Student: The target is a DUF4258 domain-containing protein from Hyphomicrobiales.

Target sequence: MFYDKVLRQKRPDDRLDFDVDFARWMTEGDAIASADAEISAGGVSIDGTDFTDTAVKVWLIGGVDGETVHVTVEVTTVQGRVKEICFRVRVREGC

Starting nanobody, numbered sequentially along the chain: QVQLQESGGGLVQAGGSLRLSCAASGRTSSILAMGWFRQAPGTEREFVAAIKRRSGNTYYADSVKGRFTISIDKAKNTVYLQMNSLKPEDTAVYYCAALVRLGKGLYEMYWGQGTQVTVSS

Co-folded model of the target and the binder:
């Protein structure tokens, strides 16, 4: 499992896209064939998931001020390789 | 379950051409991608080419780009590998592979039995 070390942020009212880059892990001629995303318990929901040959985009909505959620993204490639990357999202309301 | 049957291997002189076929049967609607790997004696199996079934997008190892072309006949669930400008280093057993979705988050690679390709100088 490869972890994203950067803590990401969103406001509760945002609908935001979060990109996860798999390119460093991928070998020559490989490409993402499928992506699945899950999120930890909390007020944040996954609103959609898109992908390119090398990256996954996860759309997040909602959240409660002050919470931190974990997003897990798993890809399976045309070569049959499987990789999971996690990142964290902090929800902040302030202006 | 998916079953894969390769054909088209054989002996060819350097500079020549061969066309491999791989027919898929069984749960073929669950196939996400099909492709080819090869293995020469004493080496690890290496990726050659792949095609996504729905989009038709193709992917190649650098060693075969410009010489090999992968294609698919969706109606027959058959993938082809056109191999041109063959070199002795292309000599290997070529395996057809299919990436199959068994359920959400559950995928499996199915393999054919392999077909021998021998390129003589």
């Amino acid at each position: 499992m490869f972890y994203d070390k950067v803590l990401r942020q969103k406001r509760p009212d945002d609908r935001l896209d979060f990109d996860v880059d798999f390119a460093r892990w991928m070998t020559e001629g490989d490409a993402i064939a499928s992506a699945d995303a899950e999120i930890s318990a909390g007020g944040v929901s996954i609103d959609g998931t898109d992908f390119t040959d090398t990256a996954v985009k996860v759309w997040l909505i909602g959240g409660v001020d002050g919470e931190t959620v974990h997003v897990t993204v798993e890809v399976t490639t045309v070569q049959g390789r499987v990789k999971e990357i996690c990142f964290r999202v902090r929800v902040r309301e302030g202006c | 379950q998916v079953q894969l049957q390769e054909s088209g291997g054989g002996l060819v002189q350097a500079g020549g051409s061969l066309r491999l076929s791989c027919a898929a049967s069984g749960r073929t609607s669950s196939i996400l991608a099909m492709g080819w790997f090869r293995q020469a004696p004493g080496t690890e199996r290496e990726f050659v080419a792949a095609i996504k079934r729905r989009s038709g997008n193709t992917y190649y190892a650098d060693s075969v780009k410009g010489r090999f072309t992968i294609s698919i006949d969706k109606a027959k669930n058959t993938v082809y590998l056109q191999m041109n400008s063959l070199k002795p280093e292309d000599t290997a057993v070529y395996y057809c592979a299919a990436l199959v979705r068994l359920g959400k988050g559950l995928y499996e690679m199915y393999w054919g039995q392999g077909t021998q390709v021998t390129v003589s100088s």

All structures and effects of sequence changes discussed here are computed predictions, not measurements.

What do L99E, K104D and G105S do in the nanobody's CDR3?

Tutor: This mutant is predicted to bind far worse. In the parent sequence, L99 rests against target T76, while K104 and G105 graze target D36, with G105 also near E74. The mutant has no reliable placement, but adding acids near an acidic patch could plausibly cause repulsion.

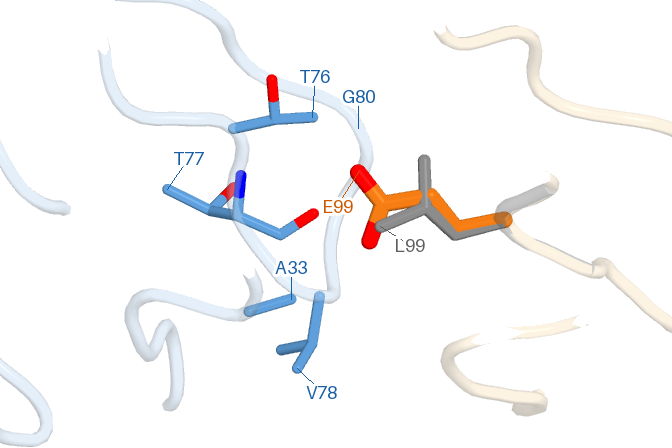
L99E overlaid on the parent's pose near target T76 and V78, with the old side chain gray, the new one orange and target residues blue. In every panel, a dashed line is a polar contact in that particular model; the text counts only contacts that most of the models share.

Student: What about L32I, Y59T and Y107L?

Tutor: Predicted affinity is much lower. In CDR2, Y59 lies against target A31, D53 and V78 and hydrogen-bonds to D53. In CDR3, Y107 hydrogen-bonds to target S34 and D36, while CDR1's L32 only brushes S34. Threonine may be too short to replace Y59, though the new arrangement is too uncertain to tell.

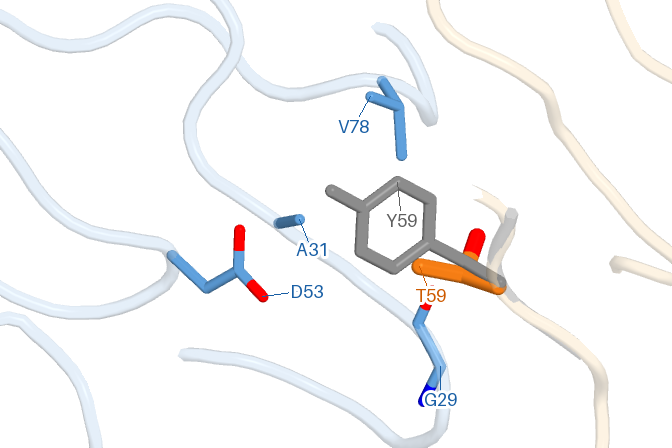
Y59T overlaid on the parent's pose, with target A31, D53 and V78.

Student: And A50V, L99P and G105P?

Tutor: They are predicted to weaken binding greatly, leaving no dependable pose. CDR2's A50 sits against target V78, where valine might be crowded. The prolines could also distort CDR3, whose L99 touches target T76.

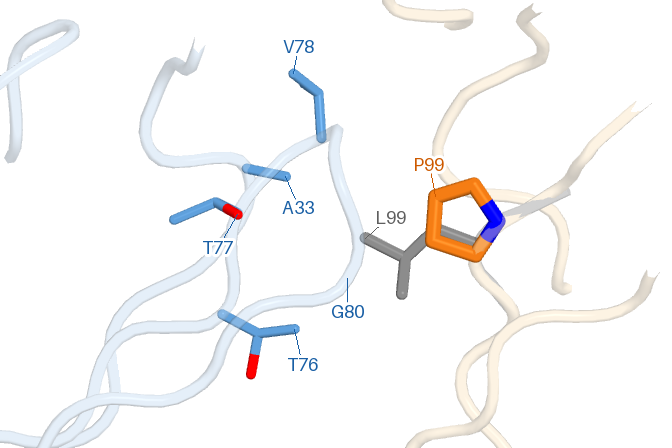
L99P overlaid on the parent's pose, with target T76 and V78.

Student: What does Y107P do alone?

Tutor: It is predicted to bind better, and becomes the parent sequence. Proline gives up tyrosine's hydrogen bonds to target S34 and D36 but keeps contact with T76. Meanwhile, binder R101 gains a salt bridge to D36, and binder L106 settles against target E74 and V82. I infer that the smaller, more rigid residue helps its CDR3 neighbors reach the target.

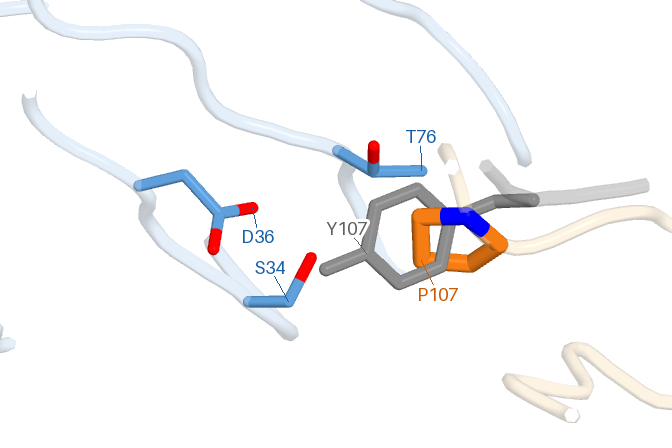
Y107P with target S34, D36 and T76.

Student: How do L32Q, Y59N and M109Y fare?

Tutor: Predicted binding is far weaker, and the docking is uncertain. Asparagine is polar but lacks the ring that Y59 lays against target A31 and D53. M109, in CDR3, lies against target G80, and L32 is peripheral. Any of these edits could contribute.

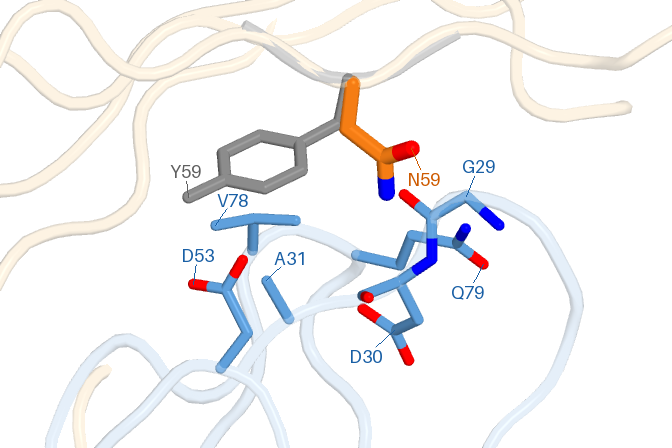
Y59N overlaid on the parent's pose, with target A31, D53 and V78.

Student: What happens with R101K?

Tutor: Predicted affinity is about the same, so the parent sequence stays. Lysine preserves arginine's salt bridge to target D36, suggesting that either positive side chain serves.

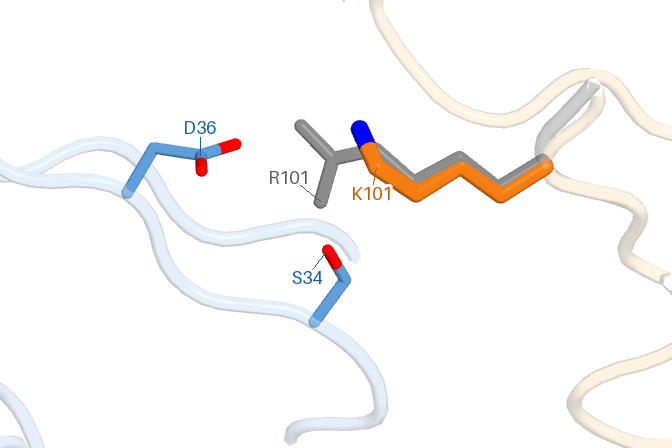
R101K with target S34 and D36.

Student: What about A50L, Y59F and L99Y?

Tutor: This mutant underperforms badly in silico, with no trustworthy pose. Phenylalanine lacks the hydroxyl that Y59 offers target D53. The other edits add bulk where binder A50 meets target V78 and L99 meets T76, possibly crowding the interface.

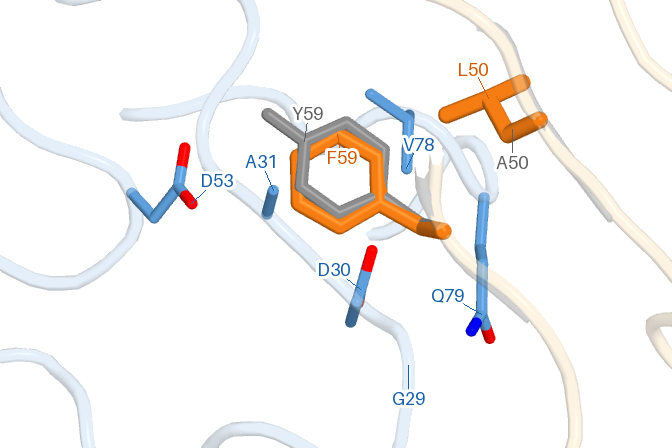
Y59F and A50L overlaid on the parent's pose, with target D53 and V78.

Student: And L99Y by itself?

Tutor: It is predicted to bind much worse. Leucine touches target T76, whereas tyrosine lies against target A33 and V78 and hydrogen-bonds to V78's backbone. The nanobody shifts: its L32, F47 and M109 find new contacts, but its A33 and K52 lose V78. The larger ring seems to disturb the fit by more than the new contacts repay.

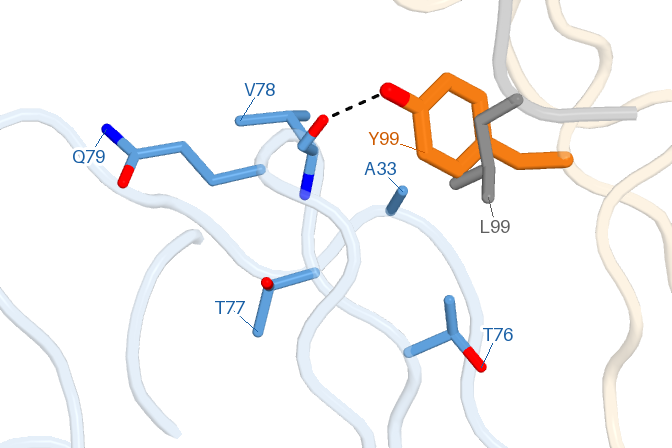
L99Y with target A33, T76 and V78.

Student: What does L106T do?

Tutor: Predicted binding is essentially unchanged, and the edit is not kept. Leucine rests against target E74 and V82; threonine still touches V82 and hydrogen-bonds to E74. Trading nonpolar surface for a polar bond appears to be an even exchange.

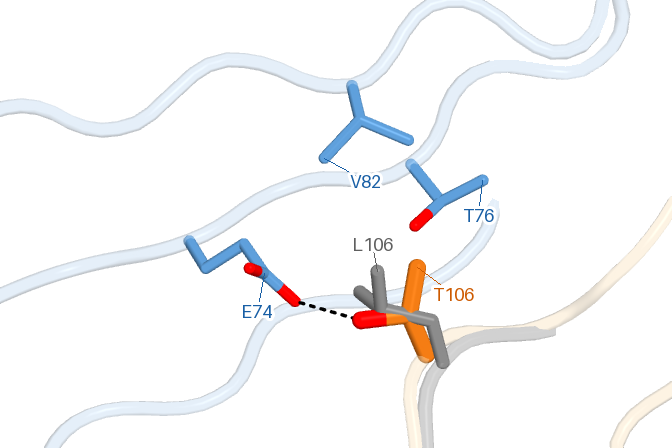
L106T with target E74, T76 and V82.

Student: How about S30G, K104P and L106N?

Tutor: Predicted affinity drops sharply, and the nanobody cannot be placed reliably. Binder S30 and K104 have no consistent target contacts, but glycine and proline could alter their loops. Asparagine may also suit target V82 less well than leucine does.

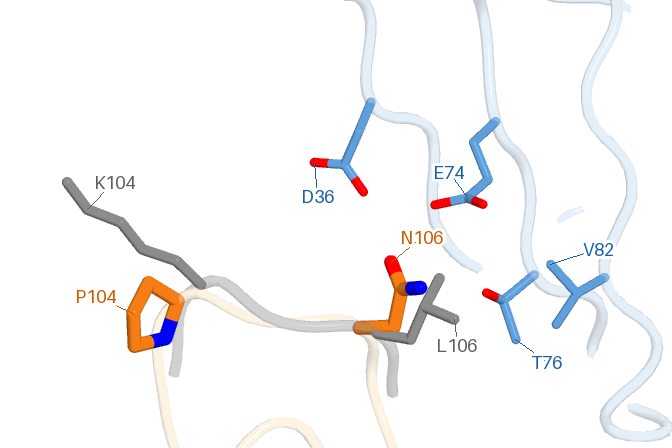
L106N and K104P overlaid on the parent's pose, with target D36, E74 and V82.

Student: What about S29D, R101K and L106T together?

Tutor: This mutant outperforms the parent sequence in silico and replaces it. K101 keeps the salt bridge to target D36, and T106 hydrogen-bonds to E74 while touching V82. Position 29, in CDR1, has no lasting target contact before or after.

Student: Does S29D deserve the credit, since the others change little separately?

Tutor: It is never tried alone, so the gain could come from it or from the combination. The contacts don't settle that, and all three edits carry forward.

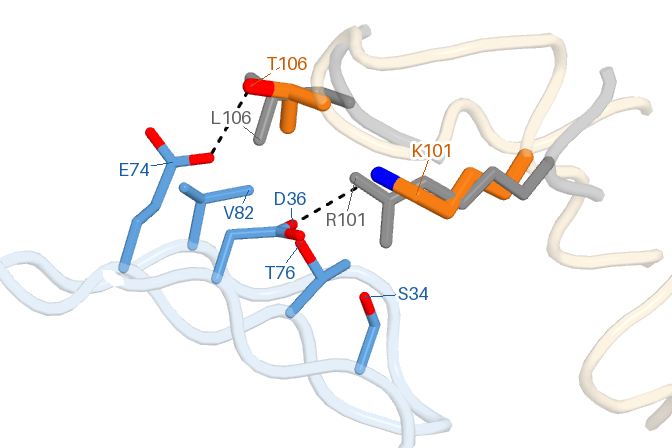
L106T and R101K with target D36, E74 and V82.

Student: What do L32M, Y59F and M109F do?

Tutor: They are predicted to weaken binding substantially. F59 still touches target A31, D53 and V78 but loses the hydrogen bond to D53. M32 remains peripheral, and F109 keeps the contact with target G80. Binder K101 even gains hydrogen bonds to target S34 and the A35 backbone, and P107 gains contact with S34. The missing hydroxyl is a plausible cause, but it is not isolated.

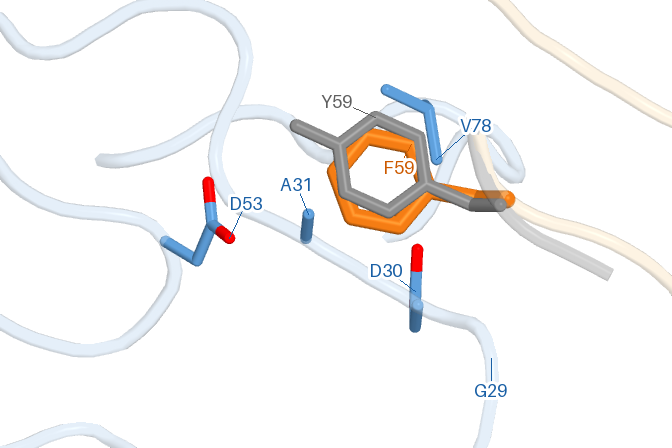
Y59F with target A31, D53 and V78.

Student: And A50W, K52Y and T106Y?

Tutor: The mutant is predicted to bind far worse, with no credible pose. CDR2's K52 normally forms a salt bridge with target D53, hydrogen-bonds to the target's I32 backbone and touches V78. Tyrosine cannot supply that charge. Large rings at binder positions 50 and 106 may also clash around target V78 and V82.

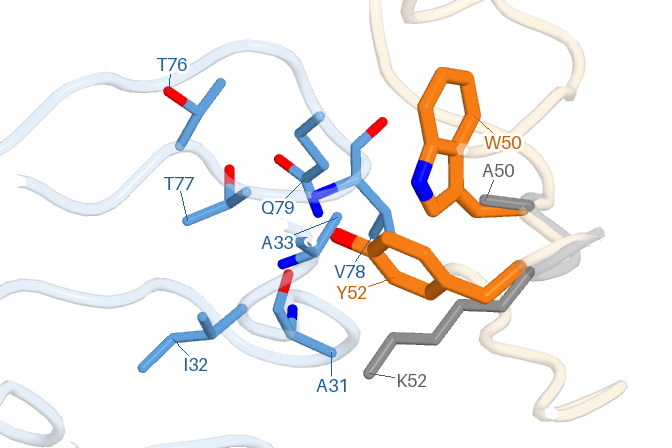
K52Y and A50W overlaid on the parent's pose, with target I32 and V78.

Student: What about R53V in the nanobody's CDR2?

Tutor: Predicted affinity hardly changes, and the edit is not adopted. Neither side chain holds a steady target contact, which may explain the tolerance. Binder M109 picks up contact with target Q79 without evident benefit.

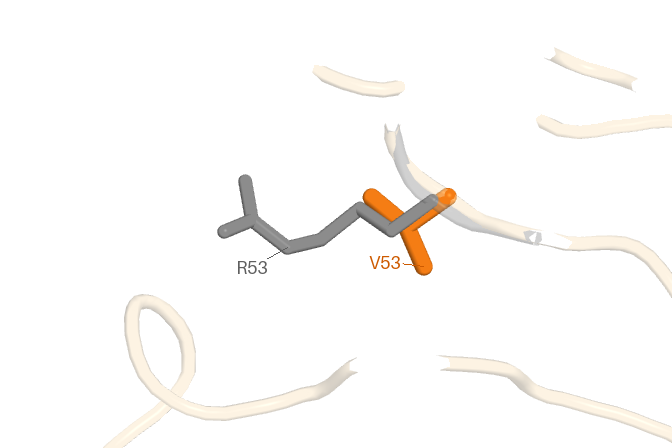
R53V, with no target residue close enough to draw.

Student: How does P107K fare?

Tutor: Predicted binding is much weaker. Proline sits against target T76, while the lysine mutant has no well-defined pose. A positive charge might seem suited to nearby target D36, but proline's compact shape and backbone restraint probably matter more here.

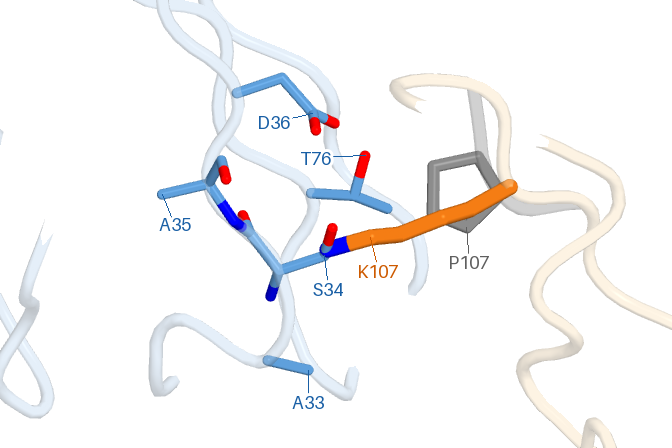
P107K overlaid on the parent's pose, with target S34, D36 and T76.

Student: What about L32N, Y59F and L99F?

Tutor: This mutant underperforms by a wide margin in silico, and its placement is uncertain. It removes the hydroxyl that bonds to target D53, puts a ring where leucine meets target T76, and makes peripheral position 32 polar. The first two echo earlier losses, though their shares cannot be separated.

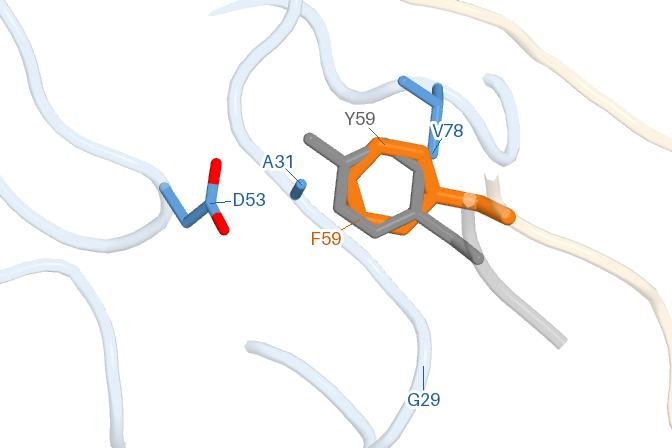
Y59F with target G29, A31, D53 and V78.

Student: And S30A?

Tutor: Predicted binding stays about level, so the parent sequence is retained. Neither serine nor alanine at this CDR1 position engages the target consistently, and the hydroxyl seems dispensable.

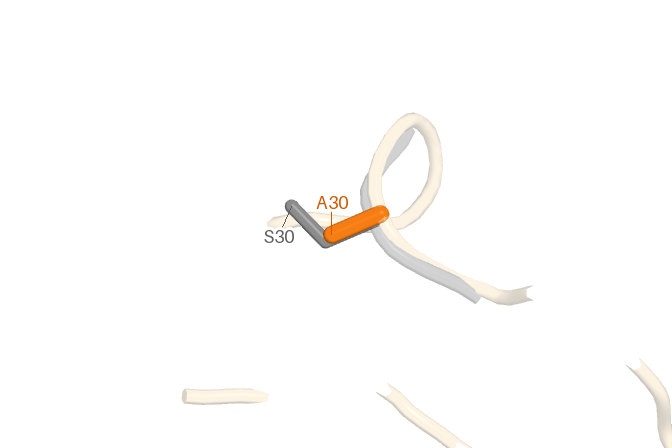
S30A, with no target residue close enough to draw.

Student: What do L32F, K52R and P107R do?

Tutor: Predicted affinity is far lower, with no convincing pose. Arginine keeps K52's charge but may not reproduce its fit among target I32, D53 and V78. Phenylalanine adds bulk near target S34. Losing proline beside target T76 could be enough by itself, judging from P107K.

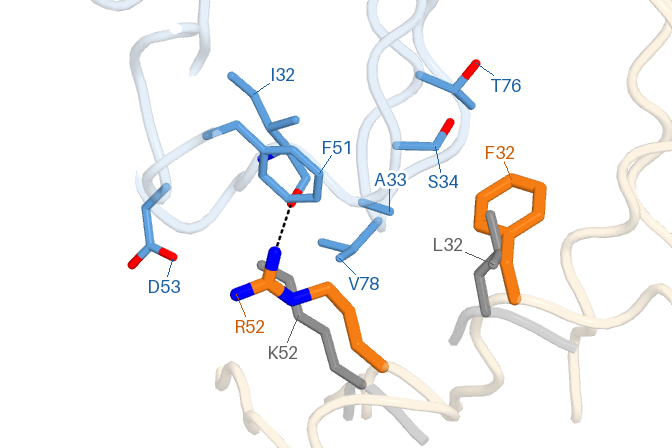
K52R and L32F with target I32, S34, D53 and V78.

Student: What about A33G in the nanobody's CDR1?

Tutor: It is predicted to bind much worse. Alanine's methyl group touches target V78, and without it no reliable pose emerges. Glycine may both leave a gap and loosen the loop.

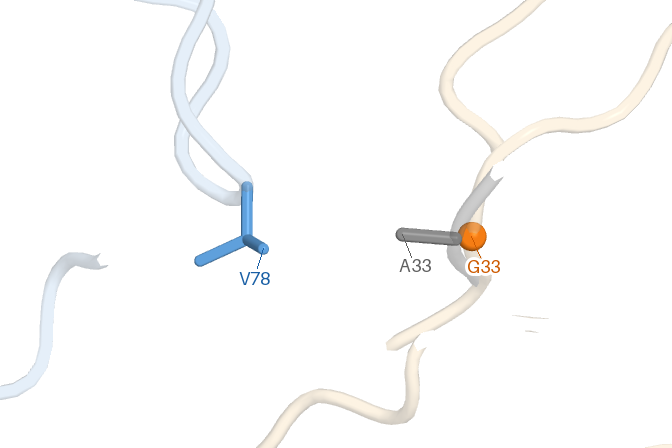
A33G with target V78.

Student: Which design is best overall?

Tutor: The one carrying S29D, R101K, L106T and Y107P. It is predicted to bind far better than the starting nanobody, with moderate confidence in the modelled interface.

Final sequence: QVQLQESGGGLVQAGGSLRLSCAASGRTDSILAMGWFRQAPGTEREFVAAIKRRSGNTYYADSVKGRFTISIDKAKNTVYLQMNSLKPEDTAVYYCAALVKLGKGTPEMYWGQGTQVTVSS

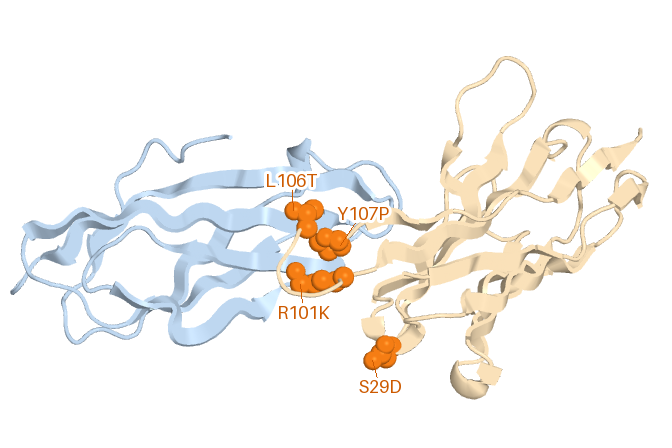
The final complex, with the target pale blue, the binder pale orange and side chains that differ from the start as orange spheres.

Student: So what does this target want from a binder?

Tutor: The predictions favor a close fit around target V78, supplied by binder A33, A50, K52 and Y59. Position 33 seems to need its methyl group. Position 50 is probably best kept small, although larger residues appear only alongside other edits. Framework F37 and F47 meet target Q79, and M109 meets G80.

They also favor partners for the target's acidic side chains. Target D53 pairs with the charge of K52 and the hydroxyl of Y59, though neither is edited alone. Target D36 takes lysine or arginine at binder position 101. Target E74 and V82 accept threonine or leucine at 106. Against target T76, the preferred residues are leucine at 99 and proline at 107.

The clearest things to avoid are tyrosine at 99, lysine at 107 and glycine at 33, each predicted to weaken binding greatly on its own. Combined edits also caution against replacing K52 or Y59 and adding acids to CDR3. Binder positions 30 and 53 tolerate alanine and valine respectively, without a predicted gain.